The target is a DUF5655 domain-containing protein from Agathobaculum, with the sequence: MPDFTNIDAMQFFDCRPRELALYQDFERKVCAACPDTHIRVQKTQITFANRHGFAFVSLPRRKVQQPTIVVSFGLSYRVDSPRIWVATEPYPNRWTHHMLVSDETQLDDELMGWIKEAAAFAAAK

The starting binder is a nanobody (VHH), with the sequence: DVQLVESGGGLVQAGGSLRLSCAASGFTDNKYAMYWGRQAPGKGREWVSGIGWDGSDIAYASSVKGRFTISRDNAKNTLYLQMNNLKPEDTALYYCARFGGGPRRPLYWGQGTQVTVSS

A model of the two together, with the target as the first chain:
Amino acid sequence: MPDFTNIDAMQFFDCRPRELALYQDFERKVCAACPDTHIRVQKTQITFANRHGFAFVSLPRRKVQQPTIVVSFGLSYRVDSPRIWVATEPYPNRWTHHMLVSDETQLDDELMGWIKEAAAFAAAK
Amino acid sequence: DVQLVESGGGLVQAGGSLRLSCAASGFTDNKYAMYWGRQAPGKGREWVSGIGWDGSDIAYASSVKGRFTISRDNAKNTLYLQMNNLKPEDTALYYCARFGGGPRRPLYWGQGTQVTVSS
């Protein structure tokens, strides 16, 4: 039987097999770190959620030199790290962070730590 | 009449190798990625590897990286998967896939070829 969740991700990353591989490694690690996660594939992003969305994957809007995915996550504070490409505060004490991932080694324990914090933040709302 | 036909599966001992083939016919457009997937008994379909239309943009699932090699021969409309250092957890029905052209771009799958790895 086909796995329709895998089909939606394949369609999201159609003609982008390298981005798909980065995404699938990220998905595996998030689901291991945050076991109650629900995943929704949407038109422009893939959402990881518990009570609320806590992490997101999208494609860069501008041309980049290497296959790249954008990993986004929400915290109550701003992370001060050069790994954060853009951070915005759409609501007071709610910071959305965007990180460019072009290599699987960037899906490391530091990132998973931030994702776990984001999941806890989303679950407490 | 689009068709994807896999071959090359079989029974092999752990540590062994197999080479899968996928013959594509009936497609009128060539500039699409192709994929290998697999389905183990009682599980959903898992993505294994993908390759861009010109043979570049190659990617693997982390569980097979370093052991499997995808390639394609566009003159023969054939996709390949070289599987080395096989493990019992690689036991699955292996199928190739690609999206069609046009709106909605349906996903086409072959019927698959069985790979069974004994310990």
């Amino acid at each position: 039987m086909p796995d329709f969740t895998n089909i939606d991700a394949m369609q999201f990353f159609d003609c982008r097999p390298r981005e798909l591989a980065l995404y699938q490694d990220f998905e595996r690690k998030v689901c291991a770190a945050c076991p109650d996660t629900h995943i929704r594939v949407q038109k422009t992003q893939i959402t990881f959620a518990n009570r609320h969305g806590f992490a997101f994957v999208s494609l860069p809007r501008r041309k980049v030199q290497q296959p790249t995915i954008v990993v986004s996550f929400g915290l109550s504070y701003r992370v001060d790290s050069p790994r954060i490409w853009v951070a915005t505060e759409p609501y007071p004490n709610r910071w959305t962070h965007h990180m460019l991932v072009s290599d699987e080694t960037q899906l490391d324990d530091e990132l998973m730590g931030w994702i776990k914090e984001a999941a806890a933040f989303a679950a407490a709302k | 009449d689009v068709q994807l036909v896999e071959s090359g599966g079989g029974l092999v001992q752990a540590g062994g190798s197999l080479r899968l083939s996928c013959a594509a016919s009936g497609f009128t457009d060539n500039k699409y990625a192709m994929y290998w997937g697999r389905q183990a008994p009682g599980k959903g379909r898992e993505w294994v590897s993908g390759i861009g239309w010109d043979g570049s943009d190659i990617a693997y699932a982390s569980s097979v990286k370093g052991r499997f090699t995808i390639s394609r021969d566009n003159a023969k409309n054939t996709l390949y998967l070289q599987m080395n250092n096989l493990k019992p957890e690689d036991t699955a029905l292996y199928y190739c896939a690609r999206f069609g052209g046009g709106p909605r771009r349906p996903l086409y799958w072959g019927q698959g070829t069985q790979v069974t790895v004994s310990s």

Residues are numbered sequentially along each chain, not by an antibody scheme. All structures and outcomes here are model predictions, not experimental results.

The site comprises two helical stretches of the target and the intervening loop, Asp14 to Arg16. In the starting complex, binder Tyr35, Phe99, Leu107 and Trp109 cover the first stretch around target Ile7 and Met10, while binder Trp47, Asp57 and Ala59 meet the second, from target Pro17 to Gln24. Binder Arg105 and Lys65 form salt bridges with target Asp14 and Glu104, respectively. Each candidate is made from, and compared with, the current lead, initially the starting binder.

## Candidate 1: Gly50Leu

Against the current lead, Gly50Leu is predicted to make a poorer binder. Gly50, in CDR2, only grazes target Pro17, and the leucine variant cannot be placed reliably on the target. A branched side chain may be hard to accommodate here.

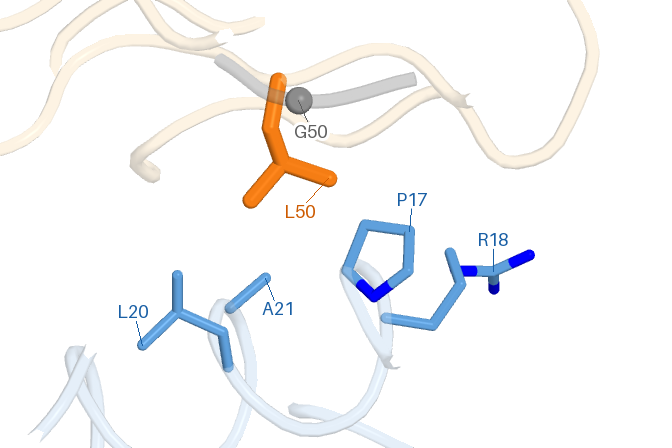
Gly50Leu beside target Pro17, Arg18, Leu20 and Ala21, with the old side chain gray, the new one orange and target residues blue. In every panel, a dashed line is a polar contact in that particular model; the text follows the consensus of the predictions, so the two can differ.

## Candidate 2: Phe99Leu + Arg105Ser

Modelled binding with Phe99Leu + Arg105Ser is weaker. In the lead's CDR3, Phe99 rests against target Met10, Gln11 and Asp14, and Arg105 pairs with that aspartate. The variant's pose is uncertain, and the cost could come from losing the ring, the charge or both.

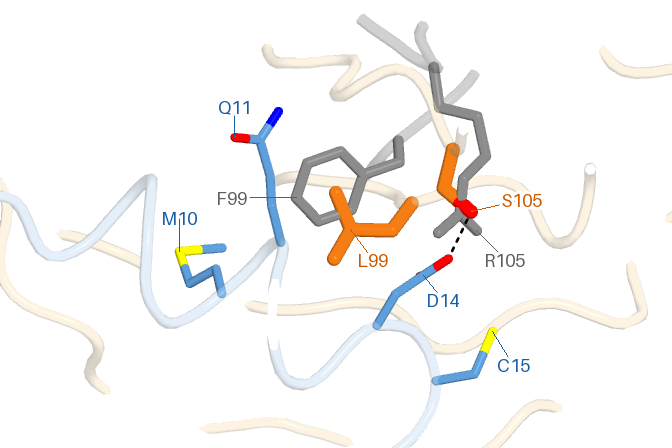
Phe99Leu + Arg105Ser with target Met10, Gln11, Asp14 and Cys15.

## Candidate 3: Ile58Val

Upon Ile58Val, the complex is expected to form about as readily, and the lead is kept. Ile58 in CDR2 has only marginal contact with target Arg18, so one methyl group plausibly matters little, although there is no dependable pose to confirm this.

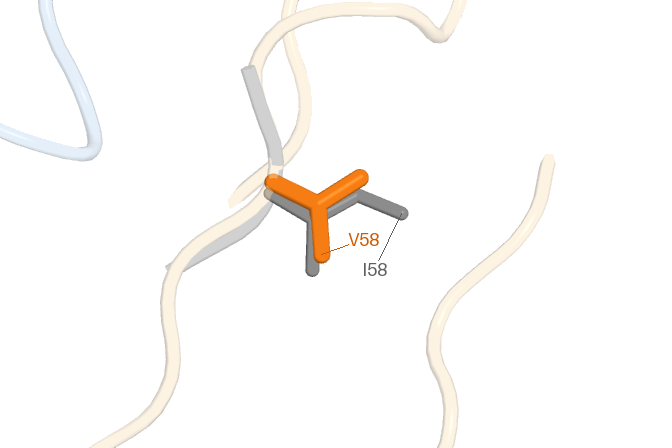
Ile58Val, with no target residue near enough to draw.

## Candidate 4: Ile51Trp + Ala59Phe

The predicted effect of Ile51Trp + Ala59Phe on binding is unfavorable. In CDR2, Ile51 brushes target Pro17, while Ala59 sits against target Pro17 and Arg18. Two large rings may crowd this region, but their placement is unresolved and their effects cannot be separated.

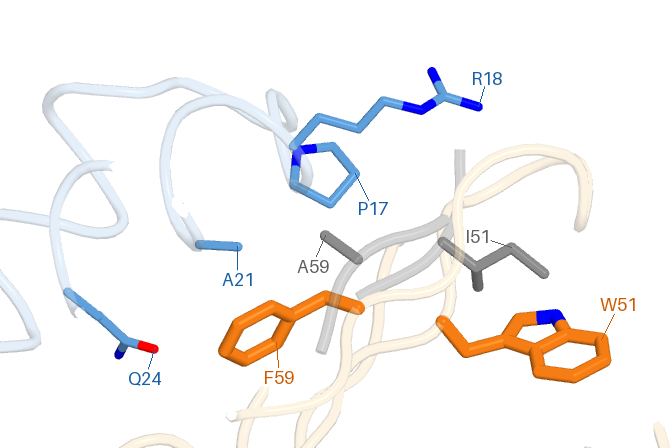
Ile51Trp + Ala59Phe with target Pro17, Arg18, Ala21 and Gln24.

## Candidate 5: Asp57Asn

Asp57Asn is predicted to make a far better binder and becomes the current lead. Asp57 in CDR2 contacts target Pro17 and forms a salt bridge with Arg18. Asn57 instead lies against target Arg16 and Pro17, hydrogen-bonding to the Arg18 backbone and to Glu19. Elsewhere, binder Ala33 gains target Cys15 and Pro17, and binder Tyr35 gains target Phe4. Binder Trp47 leaves target Leu20 and Gln24, and binder Ser62 loses its hydrogen bond to target Arg28.

Asparagine is about the size of aspartate, but is neutral and can donate hydrogen bonds. It probably suits a spot where target Glu19 would repel a carboxylate, despite the neighboring arginines.

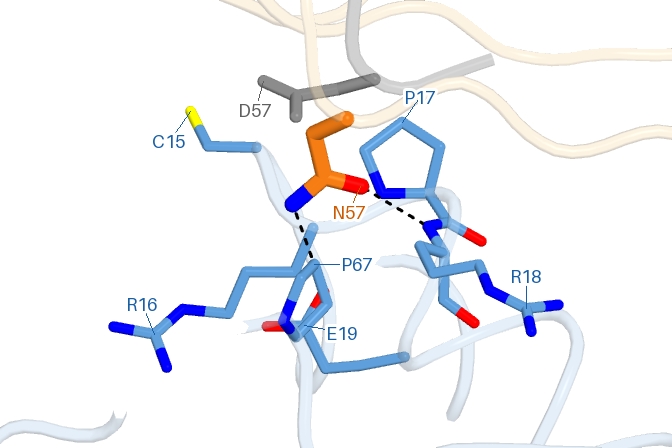
Asp57Asn with target Cys15 to Glu19 and Pro67.

## Candidate 6: Asn57Arg

Compared with the current lead, Asn57Arg gives far weaker computed binding. Asn57's hydrogen bonds to the target's Arg18 backbone and Glu19 give way to an ill-defined complex. Arginine can also donate hydrogen bonds, but its length and positive charge probably fit badly beside target Arg16 and Arg18.

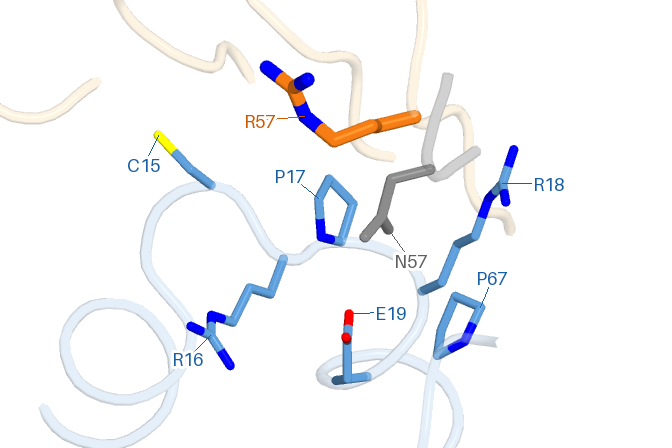
Asn57Arg with target Arg16, Pro17, Arg18 and Glu19.

## Candidate 7: Tyr32Ser + Asn57Asp

With Tyr32Ser + Asn57Asp, the complex is expected to form far less readily. Position 32 in CDR1 skims target Cys15 with either residue. Asp57 lacks the amide's hydrogen bonds and scarcely reaches target Pro17 and Arg18, and the contacts recently gained by binder Ala33 and Tyr35 disappear. Since it reverses candidate 5, the aspartate is the likely main cause.

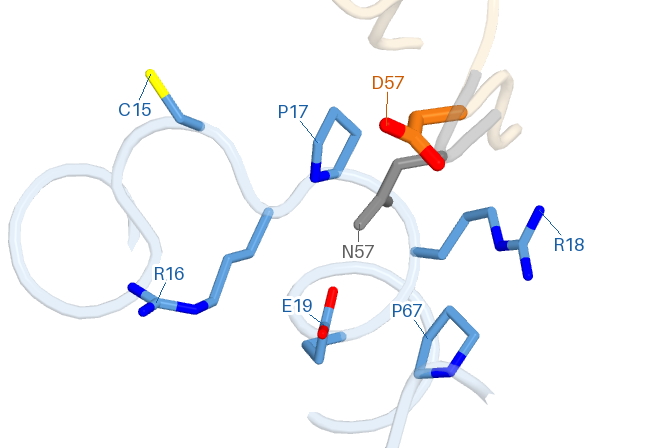
Asn57Asp with target Arg16, Pro17, Arg18 and Glu19.

## Candidate 8: Tyr32Thr + Gly52Asn

The modelled effect of Tyr32Thr + Gly52Asn is favorable, and both substitutions join Asn57 in the current lead. Tyr32 and Gly52 have only glancing contacts with target Cys15 and Pro17, respectively. Now Thr32 hydrogen-bonds to target Asp14, and Asn52 in CDR2 settles against target Cys15. Binder Leu107 gains target Met10, while binder Ala33 and Tyr35 ease away from target Pro17. Compact polar groups appear to suit the target loop, but neither substitution can be credited alone.

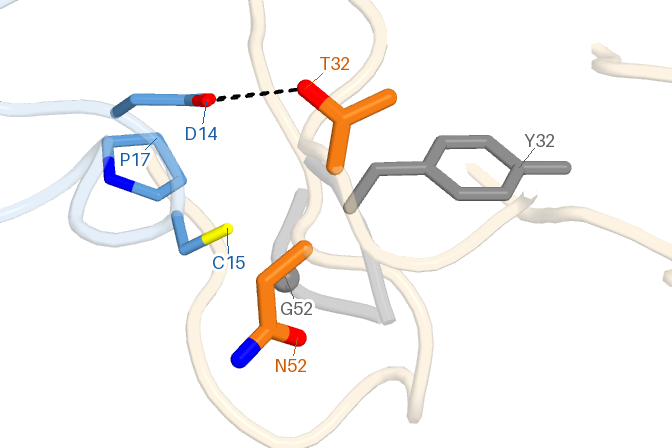
Tyr32Thr + Gly52Asn with target Asp14, Cys15 and Pro17.

## Candidate 9: Thr32Ser + Pro106Arg

Thr32Ser + Pro106Arg is predicted to leave binding essentially unchanged and is not carried forward. Ser32 loses the hydrogen bond to target Asp14, and position 106 in CDR3 makes no persistent contact before or after. That bond may be dispensable, unless the substitutions offset each other.

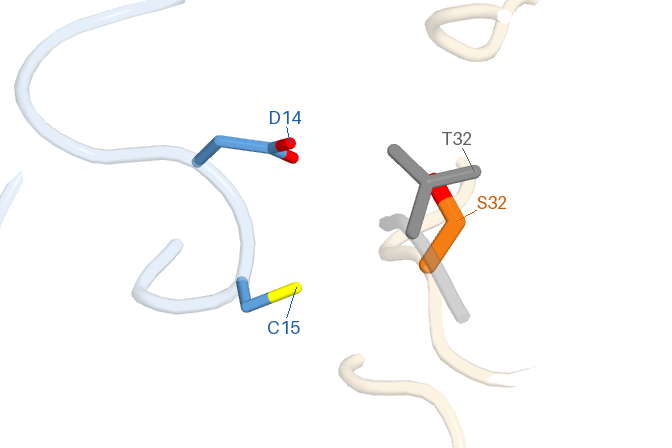
Thr32Ser with target Asp14 and Cys15.

## Candidate 10: Asn57Glu + Phe99Tyr

Predicted binding for Asn57Glu + Phe99Tyr is far weaker than for the current lead. There, Asn57 bonds to the target's Arg18 backbone and Glu19, and Phe99 covers target Ile7, Met10 and Gln11; the variant has no trustworthy pose. A penalty for negative charge at 57 would agree with the aspartate results, though the tyrosine hydroxyl may contribute.

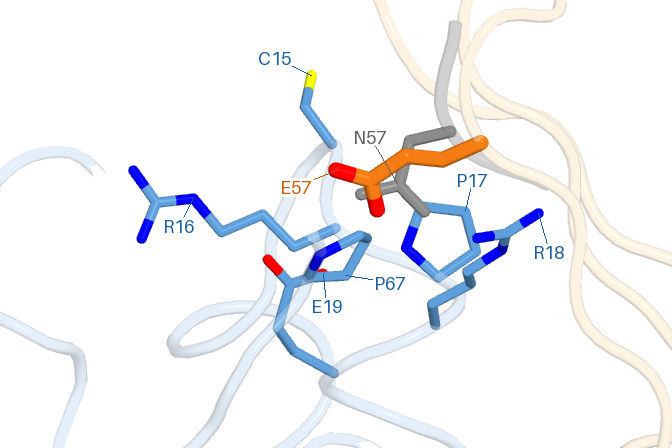
Asn57Glu with target Arg16, Pro17, Arg18 and Glu19.

## Candidate 11: Ala33Asn + Tyr35Phe

Upon Ala33Asn + Tyr35Phe, both in CDR1, the modelled complex forms less readily. Asn33 turns faint contacts into a hydrogen bond with target Asp14 and packing against Cys15, and Phe35 keeps tyrosine's contacts with target Phe4 and Met10. However, binder Thr32 loses target Asp14, and binder Leu107 trades target Met10 for Phe4. These mixed changes do not clearly explain the result.

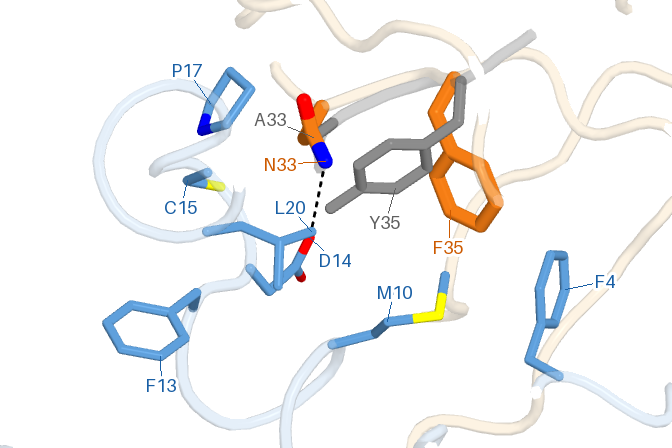
Ala33Asn + Tyr35Phe with target residues including Phe4, Met10, Asp14 and Cys15.

## Candidate 12: Phe99Asn

Phe99Asn has an unfavorable computed effect on binding. The ring's packing over target Ile7, Met10 and Gln11 is exchanged for hydrogen bonds to the Met10 backbone and Asp14, and binder Arg105 loses its salt bridge. The new polar contacts apparently cannot repay the loss of buried nonpolar surface and an ion pair.

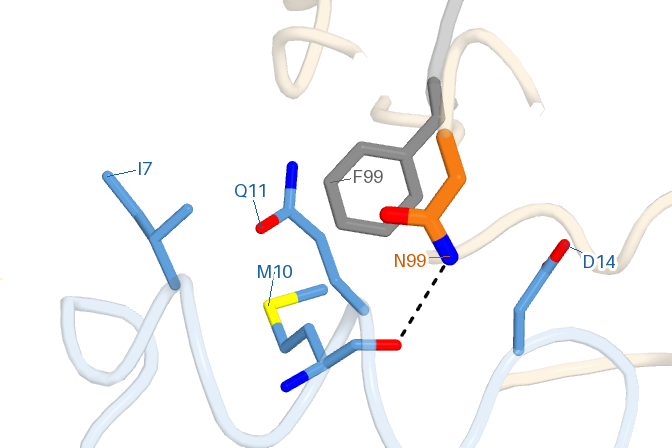
Phe99Asn with target Ile7, Met10, Gln11 and Asp14.

## Candidate 13: Tyr35Glu

Against the current lead, Tyr35Glu is predicted to yield a poorer binder. Tyr35 lies against target Phe4 and Met10, which glutamate hardly engages. A carboxylate is costly to remove from water and is probably a poor partner for these hydrophobic side chains.

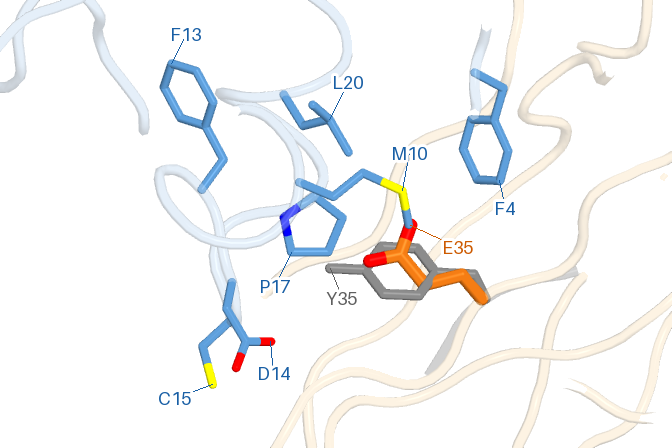
Tyr35Glu with target residues including Phe4, Met10 and Phe13.

## Candidate 14: Leu107Val

Leu107Val is weaker than the current lead in modelled binding. Leu107 in CDR3 spans target Ile7 and Met10, whereas valine retains only Ile7. As both side chains are hydrophobic, the likely difference is reach: valine is one carbon shorter.

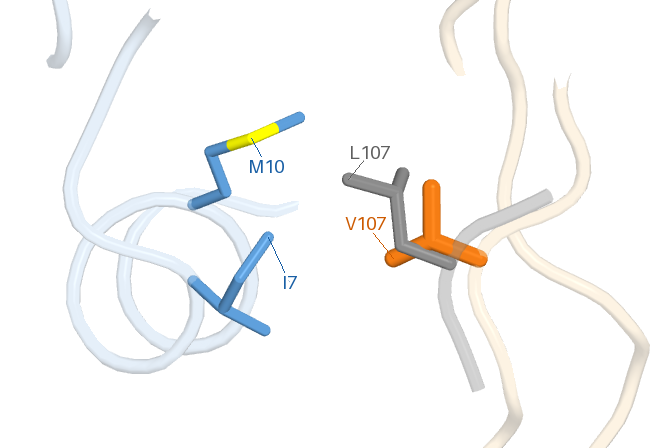
Leu107Val with target Ile7 and Met10.

## Candidate 15: Thr32Met + Gly50Met

With Thr32Met + Gly50Met, the complex is expected to form far less readily. Met32 gives up the hydrogen bond to target Asp14. Met50 presses against target Pro17, Leu20 and Ala21, where glycine merely grazes Pro17, and binder Ala59 loses target Arg18. Bulk at 50 may disturb the fit despite adding contacts, consistent with Gly50Leu, but Met32 could share the cost.

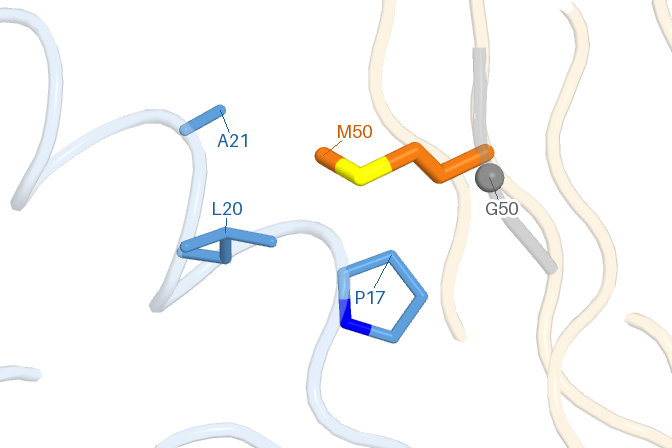
Gly50Met with target Pro17, Leu20 and Ala21.

## Candidate 16: Gly101Asp

The predicted effect of Gly101Asp is essentially null, and the lead stands. Neither residue at this CDR3 position keeps contact with the target, which presumably explains why the added charge is tolerated.

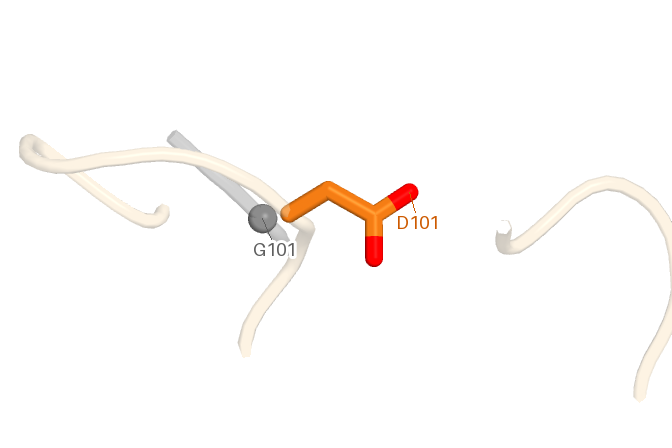
Gly101Asp, with no target residue near enough to draw.

## Candidate 17: Thr32Ile

Thr32Ile is predicted to leave the binder about as good and is not adopted. Isoleucine cannot make threonine's hydrogen bond to target Asp14 and only brushes target Cys15. This single substitution strengthens the inference that the bond contributes little.

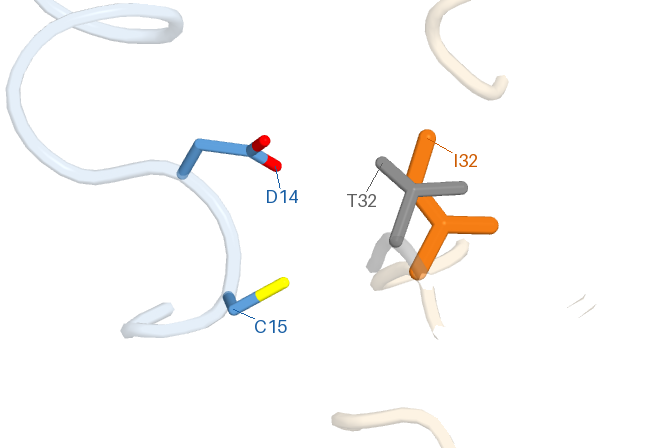
Thr32Ile with target Asp14 and Cys15.

## Candidate 18: Asp29Phe

Asp29Phe is roughly equivalent to the current lead in computed binding and is not retained. Position 29 in CDR1 has no lasting target contact with either residue. Binder Tyr35 gains hydrogen bonds to target Asp14 and the Cys15 backbone, and binder Ala33 meets that cysteine. Binder Thr32 and Leu107 lose target Asp14 and Met10, respectively, so the changes may cancel.

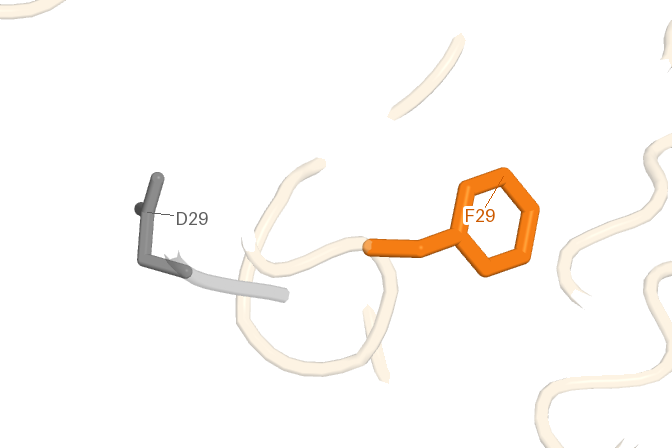
Asp29Phe, with the old binder laid onto the new pose and no target residue near enough to draw.

## The resulting design

The best design overall is candidate 8, which carries Tyr32Thr + Gly52Asn + Asp57Asn. It is predicted to bind far better than the starting binder, and its interface is modelled with moderate confidence.

Its sequence is: DVQLVESGGGLVQAGGSLRLSCAASGFTDNKTAMYWGRQAPGKGREWVSGINWDGSNIAYASSVKGRFTISRDNAKNTLYLQMNNLKPEDTALYYCARFGGGPRRPLYWGQGTQVTVSS

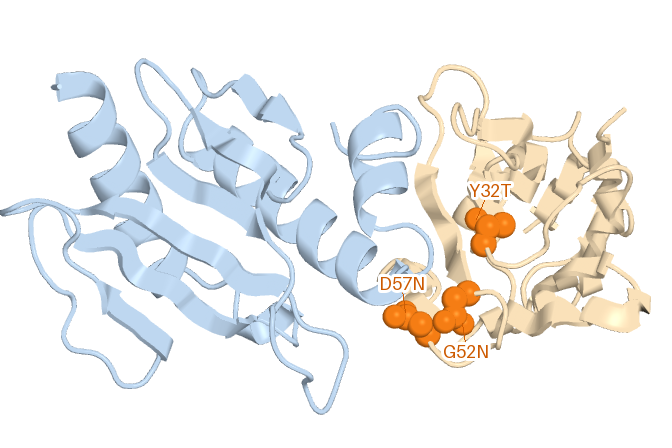
The final complex, with the target pale blue, the binder pale orange and side chains that differ from the start as orange spheres.

## What this target wants from a binder

The predictions most clearly favor asparagine at binder position 57, a compact neutral amide that bonds to the target's Arg18 backbone and Glu19. They also favor broad hydrophobic cover for target Phe4, Ile7 and Met10, from aromatic rings at binder positions 35 and 99 and the reach of leucine at 107. Binder Thr32 and Asn52 are favored as a pair beside the target loop, although position 32 also accepts isoleucine. The salt bridges from binder Arg105 and Lys65 persist, but neither residue is tested alone.

The predictions argue against charge of either sign at binder position 57, bulk at 50, a shorter side chain at 107, and small polar or acidic replacements for the rings. Large aromatics at 51 and 59 are disfavored, at least together. Extra contacts appear worth having only when they preserve the hydrophobic cover and the close fit of CDR2 around target Pro17.